The target is an ArsR family transcriptional regulator from Eubacteriales.

Target sequence: MDDVKMIHSITEPTRFRILRLLFEHHYCVRALAKKLDISESAVSQHMRILRECGIVHGEKMGYQVHYRIERERLTRLFDGMAERLCAYPKGGKVTEQCTCEFMPECLCRGKRA

Starting minibinder: GEAKEQAENLAEFVELAIKRIGSKMSPEIVRRLEFLERRARRKIKAIDDDDDDRAEALAKQILVEFEEILNQ

Backbone model:
């Protein structure tokens, strides 16, 4: 799934509310349905979409599946965007000394510091 | 409505991107993203909650502009 389609899919109002809840705690479908005031069936449909784009995963905890954010997937999304826009060593900060070998006149030189 | 809320969520996502990886992007790209976010929020505020057509058009515009910036 490309990044733009993923961003559009996860910003749908119900799915974005689910993601906000999952950033704080893991939840089962029933708990999410109660917090969102929608049916368990509706939550399951949204969760299928979120799981298919890789941003959540389920863990079996007793008789219920609990869902969590795939934090590594979010990291890859953001790191991939940064790499496309201005390639430099991973973990590096944009500094006055630009490390982008392919862009000696790059945007770093346009910054007046 | 739902369309206005999605536009709001898209603007929030742009803000999150600036926060998370803005230090890894050029200042020019950061300025374009900041301008997109501010303009989007201003336009969202002007849209009535029940004007789904304008809200949907704005949500699509935000996404297209974000994609254009990402694909520089």
């Amino acid at each position: 799934m490309d990044d733009v389609k993923m961003i559009h899919s996860i910003t749908e109002p119900t799915r974005f509310r689910i993601l906000r809840l999952l950033f704080e705690h893991h939840y089962c479908v029933r708990a999410l349905a109660k917090k969102l005031d929608i049916s368990e069936s509706a939550v399951s449909q949204h969760m299928r979409i979120l799981r298919e784009c890789g941003i959540v995963h389920g863990e079996k905890m007793g008789y219920q599946v609990h869902y969590r954010i795939e934090r590594e997937r979010l990291t890859r999304l953001f790191d991939g965007m940064a790499e496309r826009l201005c390639a430099y060593p991973k973990g590096g900060k944009v500094t006055e000394q630009c490390t982008c070998e392919f862009m000696p006149e790059c945007l770093c030189r346009g910054k007046r510091a | 409505g739902e369309a206005k809320e999605q536009a709001e969520n898209l603007a929030e996502f742009v803000e999150l991107a600036i926060k998370r990886i803005g230090s890894k992007m050029s200042p020019e790209i950061v300025r374009r993203l900041e301008f997109l976010e501010r303009r989007a929020r201003r336009k969202i505020k002007a849209i009535d909650d029940d004007d789904d057509d304008r809200a949907e058009a704005l949500a699509k515009q935000i996404l297209v502009e974000f994609e254009e910036i990402l694909n520089q």

All structures and binding outcomes here are computed predictions, not experimental measurements.

The binder bearing Leu16 to Tyr, Arg20 to Trp, Ile29 to Val and Glu67 to Tyr is predicted to fall far below the starting design, our baseline. Trp20 and Tyr67 gain contacts, but position 16 leaves target Phe78 and position 29 leaves target Leu85. The binder shifts, perhaps to accommodate the added rings.

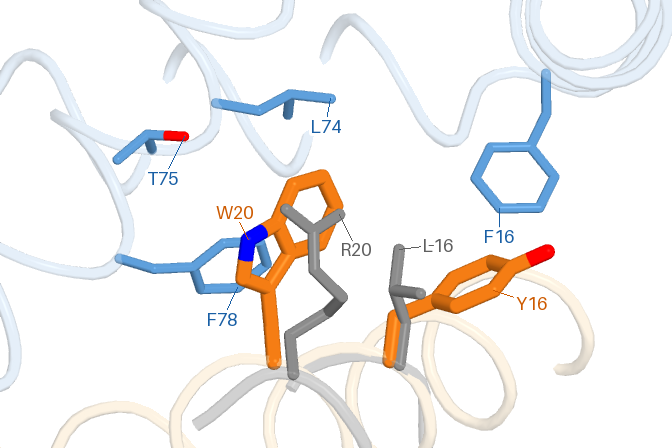
Arg20 to Trp and Leu16 to Tyr near target Phe16 and Phe78, with old side chains gray, new ones orange and target residues blue. Dashes in these pictures mark polar contacts in a single prediction; only those that persist from model to model count as bonds in the text.

Against the baseline, Glu5 to Met, Gln6 to Met, Met25 to Leu and Leu63 to Val likely lose heavily on predicted binding. The mutant cannot be placed reliably. Methionine can replace neither Glu5's salt bridge to target Arg17 nor Gln6's hydrogen bonds to target His8 and Thr11, which may explain this.

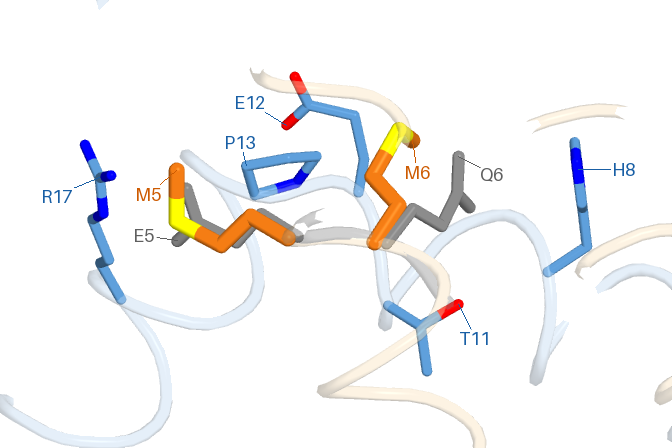
Gln6 to Met and Glu5 to Met near target His8, Thr11 and Arg17.

With Phe13 to Tyr, Phe66 to His and Glu67 to Met in place, predicted binding is far worse, and no dependable complex emerges. The two phenylalanines had covered target Ile7, Leu77, Phe78 and Met81, a greasy surface that probably disfavors more polar rings.

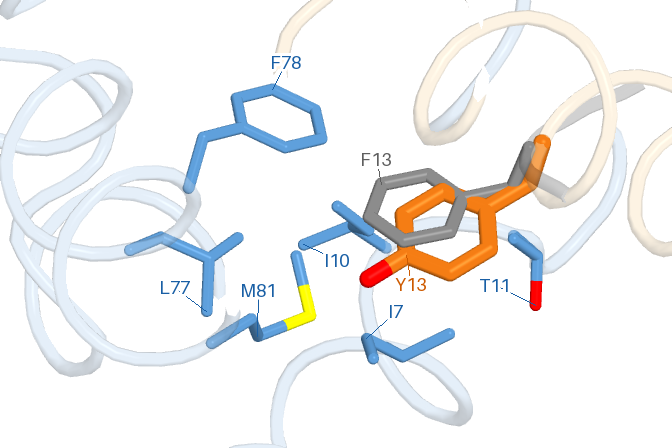
Phe13 to Tyr among target Ile7, Leu77 and Phe78.

After Glu5 to Ala, Gln6 to Lys, Phe13 to Leu and Leu63 to Val, the binder is expected to hold on far more loosely than the baseline. Its position is uncertain. The mutant gives up the bridge to target Arg17 and shrinks two side chains lying against target Ile7, and either change could matter.

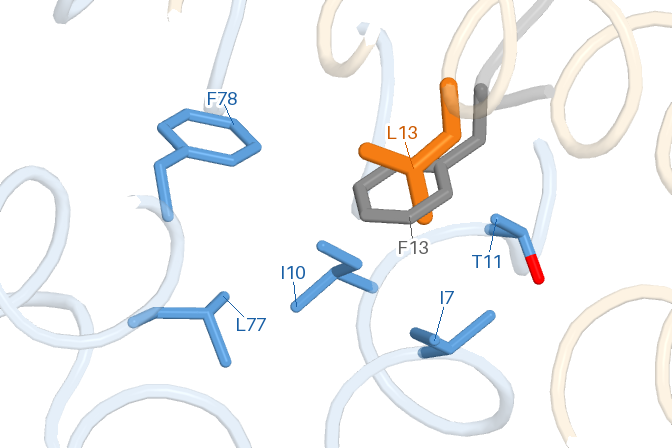
Phe13 to Leu beside target Ile7, Leu77 and Phe78.

The mutant bearing Asn9 to Tyr, Leu10 to Phe, Lys24 to Tyr and Glu28 to Ile is predicted to underperform the baseline badly. It finds no convincing placement. Aromatic rings may crowd target Thr11, where Asn9 bonded to the backbone, and tyrosine cannot keep Lys24's salt bridge to target Asp79.

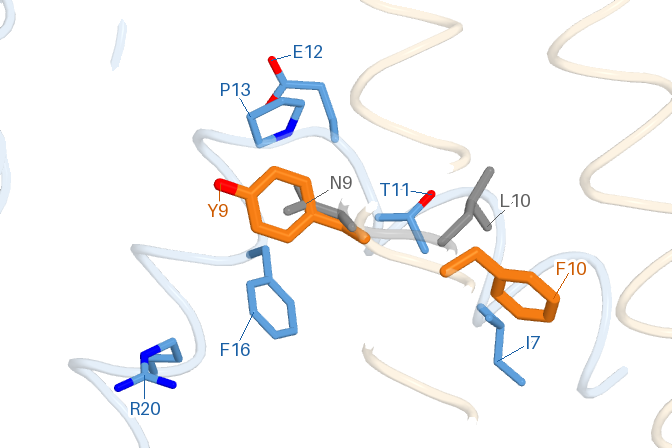
Asn9 to Tyr and Leu10 to Phe near target Thr11, Phe16 and Arg20.

Against the baseline, Glu12 to Trp, Leu16 to Val, Lys24 to Glu and Leu70 to Val lose by a wide computed margin. The binder moves, and the salt bridges to target Arg20 and Asp79 disappear, as does binder Asn9's hydrogen bond to that arginine. Trp12 still rests on target Phe16, but packing apparently cannot replace the paired charges.

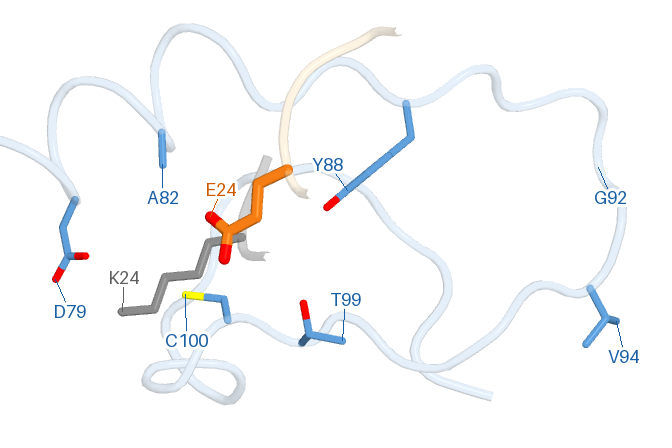
Lys24 to Glu near target Asp79 and Ala82.

With Leu10 to Phe, Ile21 to Val, Lys24 to Ala and Glu28 to Arg, modelled binding is much weaker. In the shifted complex, position 10 trades target Thr11 for Ile7. The shorter Val21 keeps target Phe78 but loses Met81 and Ala82, while Ala24 has no charge to offer target Asp79.

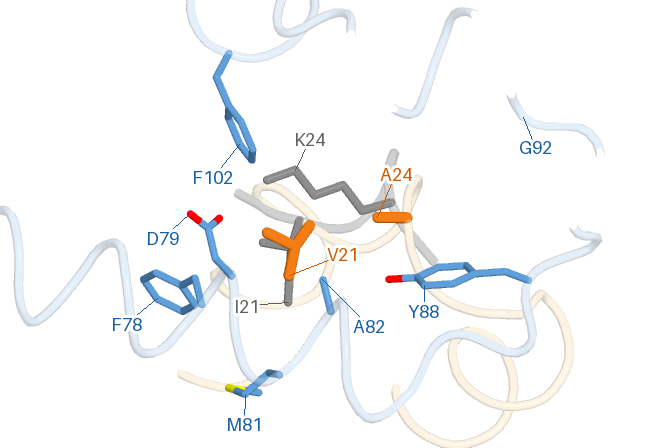
Ile21 to Val and Lys24 to Ala near target Phe78, Asp79, Met81 and Ala82.

After Gln6 to His and Leu10 to Val, the binder is predicted to hold on more tightly than the baseline. His6 preserves the hydrogen bonds to target Thr11 and the His8 backbone, and extends its packing to target His8, Glu12 and Pro13. A polar ring plausibly serves both purposes. Val10 still meets target Thr11, and binder Glu67 gains a salt bridge to target Arg84. Both mutations enter the baseline.

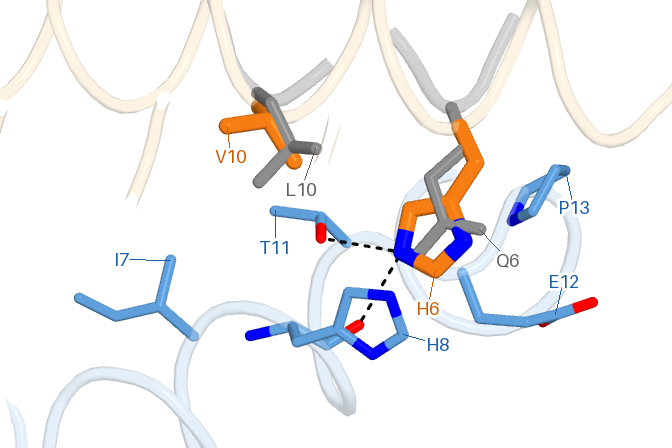
Gln6 to His and Leu10 to Val beside target His8, Thr11, Glu12 and Pro13.

The binder bearing His6 to Arg, Ala17 to Met, Ile29 to Val and Gln72 to His falls far short of this baseline in the prediction. Arg6 loses target Pro13 and the hydrogen bond to Thr11, and approaches target Arg15, which may repel it. Position 17 switches from target Phe78 to Met81, and the bridge to target Arg84 breaks.

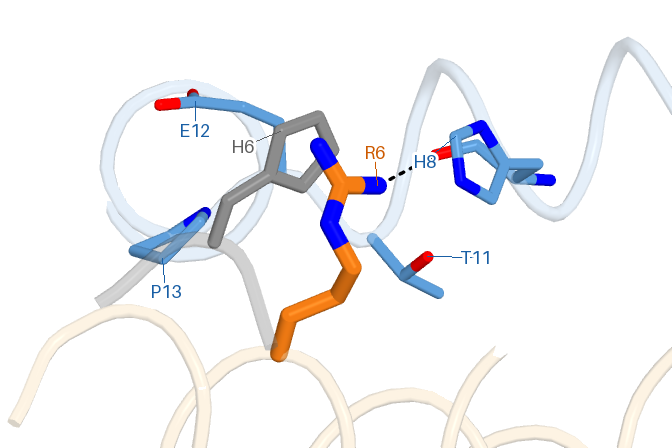
His6 to Arg near target His8, Thr11 and Pro13.

Against the baseline, Ile21 to Val and Leu70 to Phe likely lose on predicted binding. Val21 again fails to reach target Met81, while Phe70 touches target Met81 and Leu85 as leucine did. The lost packing is a reasonable suspect, though the bulkier ring may also contribute.

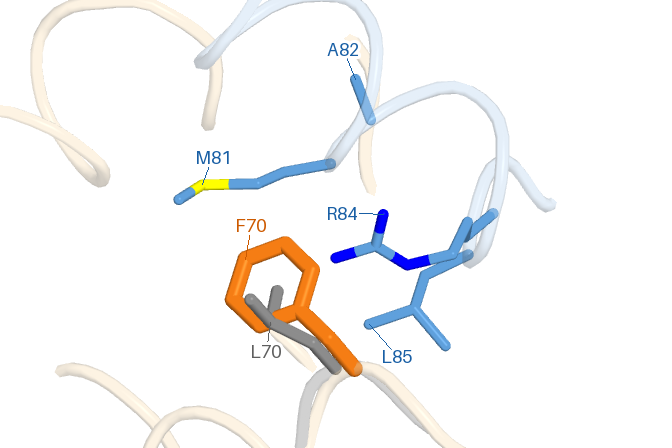
Leu70 to Phe beside target Met81 and Leu85.

With Glu2 to Pro, Ala46 to Arg and Asn71 to Asp in place, expected binding is about the same. Pro2 removes a negative charge near target Glu12, Asp71 pairs with target Arg84, and Arg46 makes no lasting contact. The contacts do not explain why no gain follows, and the baseline stays.

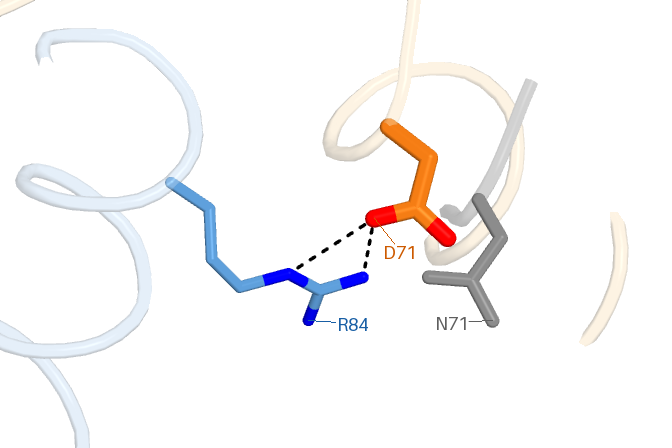
Asn71 to Asp beside target Arg84.

After Val10 to Phe, Lys60 to Asp and Leu70 to Ala, the modelled hold is far looser. Ala70 no longer reaches target Met81 and Leu85, and Asp60 lets go of target His8. Phe10 again sits against target Ile7 in a displaced complex, suggesting that this position has little room for a ring.

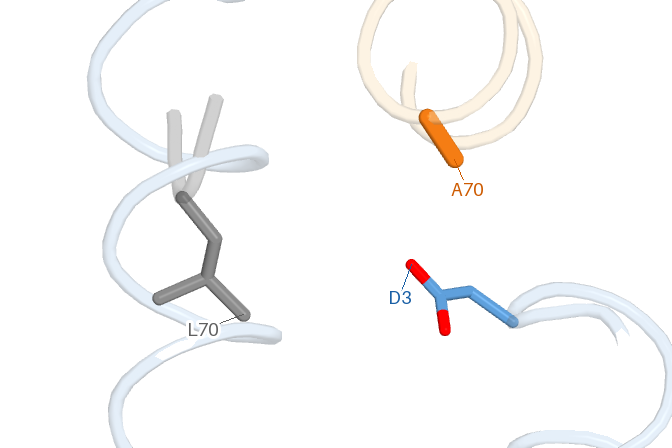
Leu70 to Ala, shown with target Asp3.

The mutant bearing Met25 to Leu, Glu28 to Ala and Ala59 to Val is predicted to outperform the baseline. Leu25, in the loop after the first helix, keeps target Leu85. Ala28 has no stable partner, and Val59 only grazes target His8. Binder Asn71 gains a hydrogen bond to target Arg84, while binder Lys24 leaves target Ala82. No single cause stands out, and all three mutations carry forward.

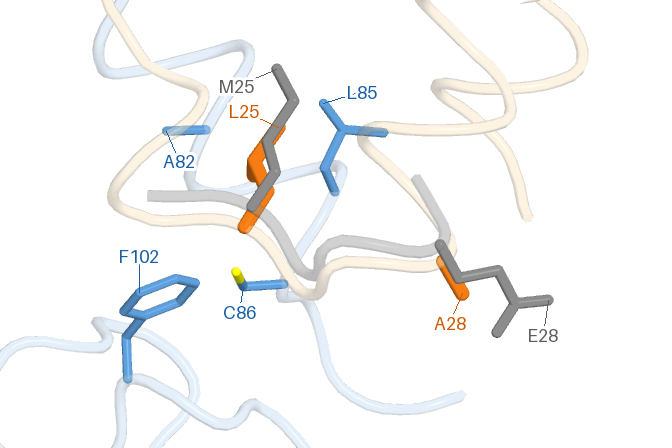
Met25 to Leu and Glu28 to Ala near target Ala82, Leu85 and Cys86.

Against that baseline, Leu16 to Ile, Ser23 to Pro, Lys24 to Arg and Phe66 to Leu likely win on predicted binding. Ile16 settles onto target Phe78, which leucine was by now only brushing, and Arg24 retains the bridge to target Asp79. Pro23 stays off the interface. Binder Glu2 reaches target Pro13, and binder Gln72 bonds to the target's Leu85 backbone. These gains seem to outweigh position 66's lost packing against target Ile7 and Met81. All four mutations are kept.

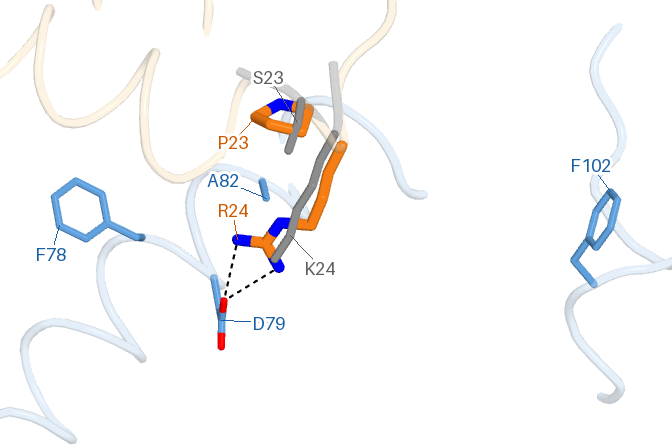
Lys24 to Arg and Ser23 to Pro near target Phe78 and Asp79.

With Glu2 to Asp and Asn9 to Asp, the binder is expected to bind worse. Asp9 forms a salt bridge with target Arg20 but loses the hydrogen bond to the target's Thr11 backbone, probably because aspartate lacks asparagine's donor group. The shorter Asp2 also only skims target Pro13.

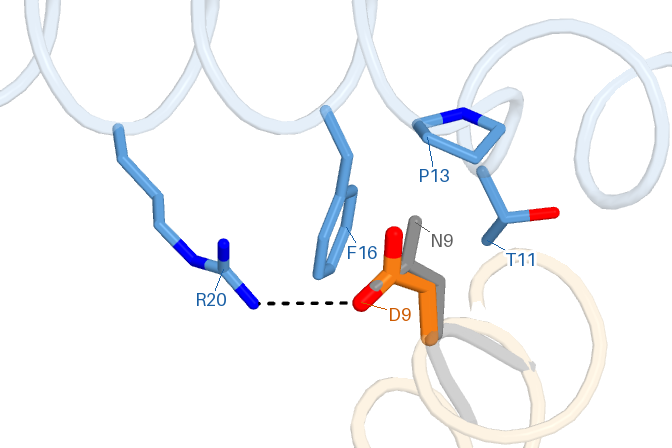
Asn9 to Asp near target Thr11, Phe16 and Arg20.

After Asn9 to Phe, Ala17 to Ile and Leu25 to Arg, the predicted grip is far weaker, with no trustworthy bound arrangement. Phe9 cannot supply asparagine's hydrogen bonds, Ile17 may crowd target Phe78, and Arg25 puts a charge where leucine met hydrophobic target Leu85.

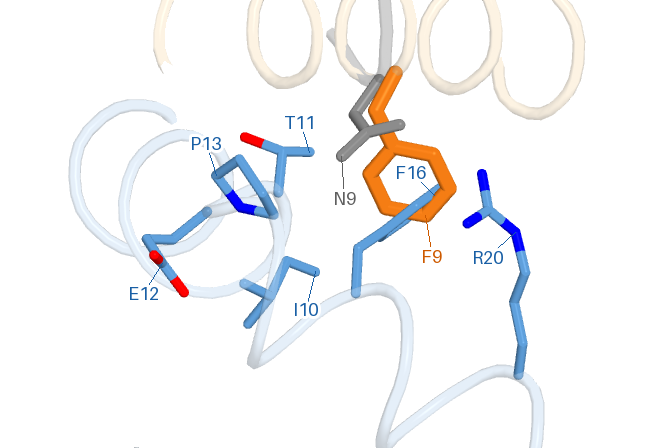
Asn9 to Phe among target Thr11, Phe16 and Arg20.

The binder bearing Asn9 to Gln, Glu12 to Ser and Asn71 to Glu is computed to trail the baseline by a long way. Gln9 keeps an amide yet loses the hydrogen bonds to target Thr11 and Arg20, so length seems to matter too. Ser12 gives up target Phe16 and Arg20, and Glu71's new bridge to target Arg84 does not compensate.

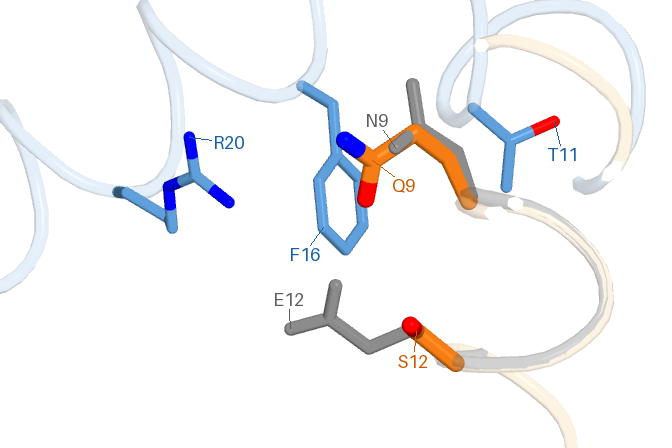
Asn9 to Gln and Glu12 to Ser near target Thr11, Phe16 and Arg20.

Against the baseline, Glu56 to Lys and Leu63 to Lys likely lose on modelled binding. On the third helix, Lys63 keeps target Val4 but drops Ile7 and His8, and binder Glu67 now lies near the like charge of target Asp2. Position 56 has no steady partner either way, making position 63 the likelier cause.

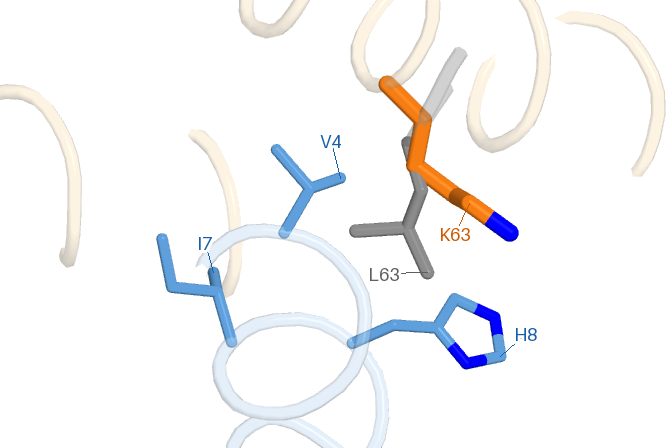
Leu63 to Lys beside target Val4, Ile7 and His8.

With Glu2 to Leu, Arg20 to Asp, Leu63 to Asp and Leu66 to Met in place, predicted binding is about unchanged. Leu2 and Asp20 maintain contact with target Pro13 and Phe78, respectively. Asp63 leaves target Ile7 but hydrogen bonds to target His8, while Met66 covers target Val4 and Ile7, possibly making up the difference. The baseline is retained.

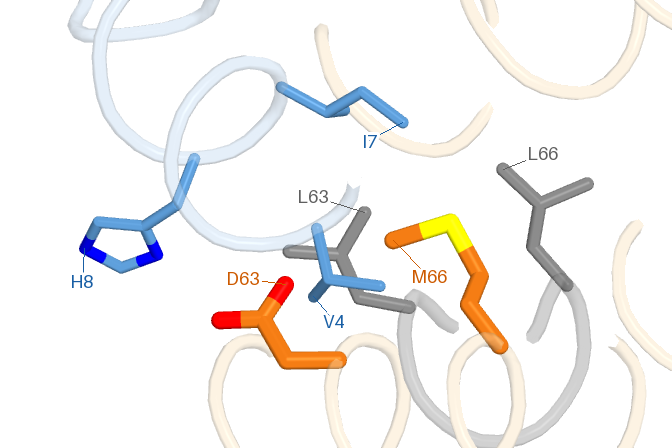
Leu63 to Asp and Leu66 to Met beside target Val4, Ile7 and His8.

The best design overall carries Gln6 to His, Leu10 to Val, Leu16 to Ile, Ser23 to Pro, Lys24 to Arg, Met25 to Leu, Glu28 to Ala, Ala59 to Val and Phe66 to Leu. It is predicted to bind far better than the starting design, through a confidently modelled interface.

Final sequence: GEAKEHAENVAEFVEIAIKRIGPRLSPAIVRRLEFLERRARRKIKAIDDDDDDRAEALVKQILVELEEILNQ

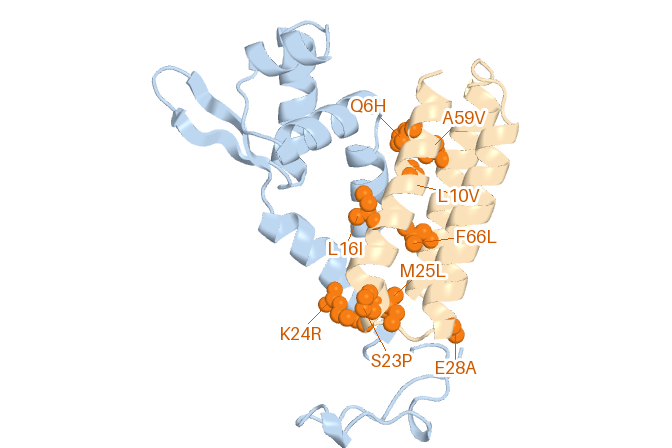
The final complex, with the target pale blue, the binder pale orange and side chains that differ from the start as orange spheres.

Because every mutant combines several mutations, the lessons for single positions are inferences. Early in the binder's first helix, the predictions favor precise polar contacts: histidine at 6 and asparagine at 9 to bond to the target backbone at His8 and Thr11, with a compact valine at 10. They also favor matched charges, with binder Glu5 and Glu12 facing target Arg17 and Arg20, and a positive residue at 24 facing target Asp79.

Along the target's hydrophobic surface of Ile7, Phe78, Met81 and Leu85, they favor phenylalanine at binder position 13, isoleucine at 16, 21 and 29, and leucine at 25 and 70. Leucine at 63 covers target Val4, Ile7 and His8, although aspartate is tolerated in a mutant that also has methionine at 66. Binder Glu67 and Asn71 engage target Arg84, but neither mutant with an acid at 71 improves. The predictions argue against replacing binder Asn9 or Phe13, placing a ring at 10, shortening 21 or 70, and giving up the charges at 12 and 24.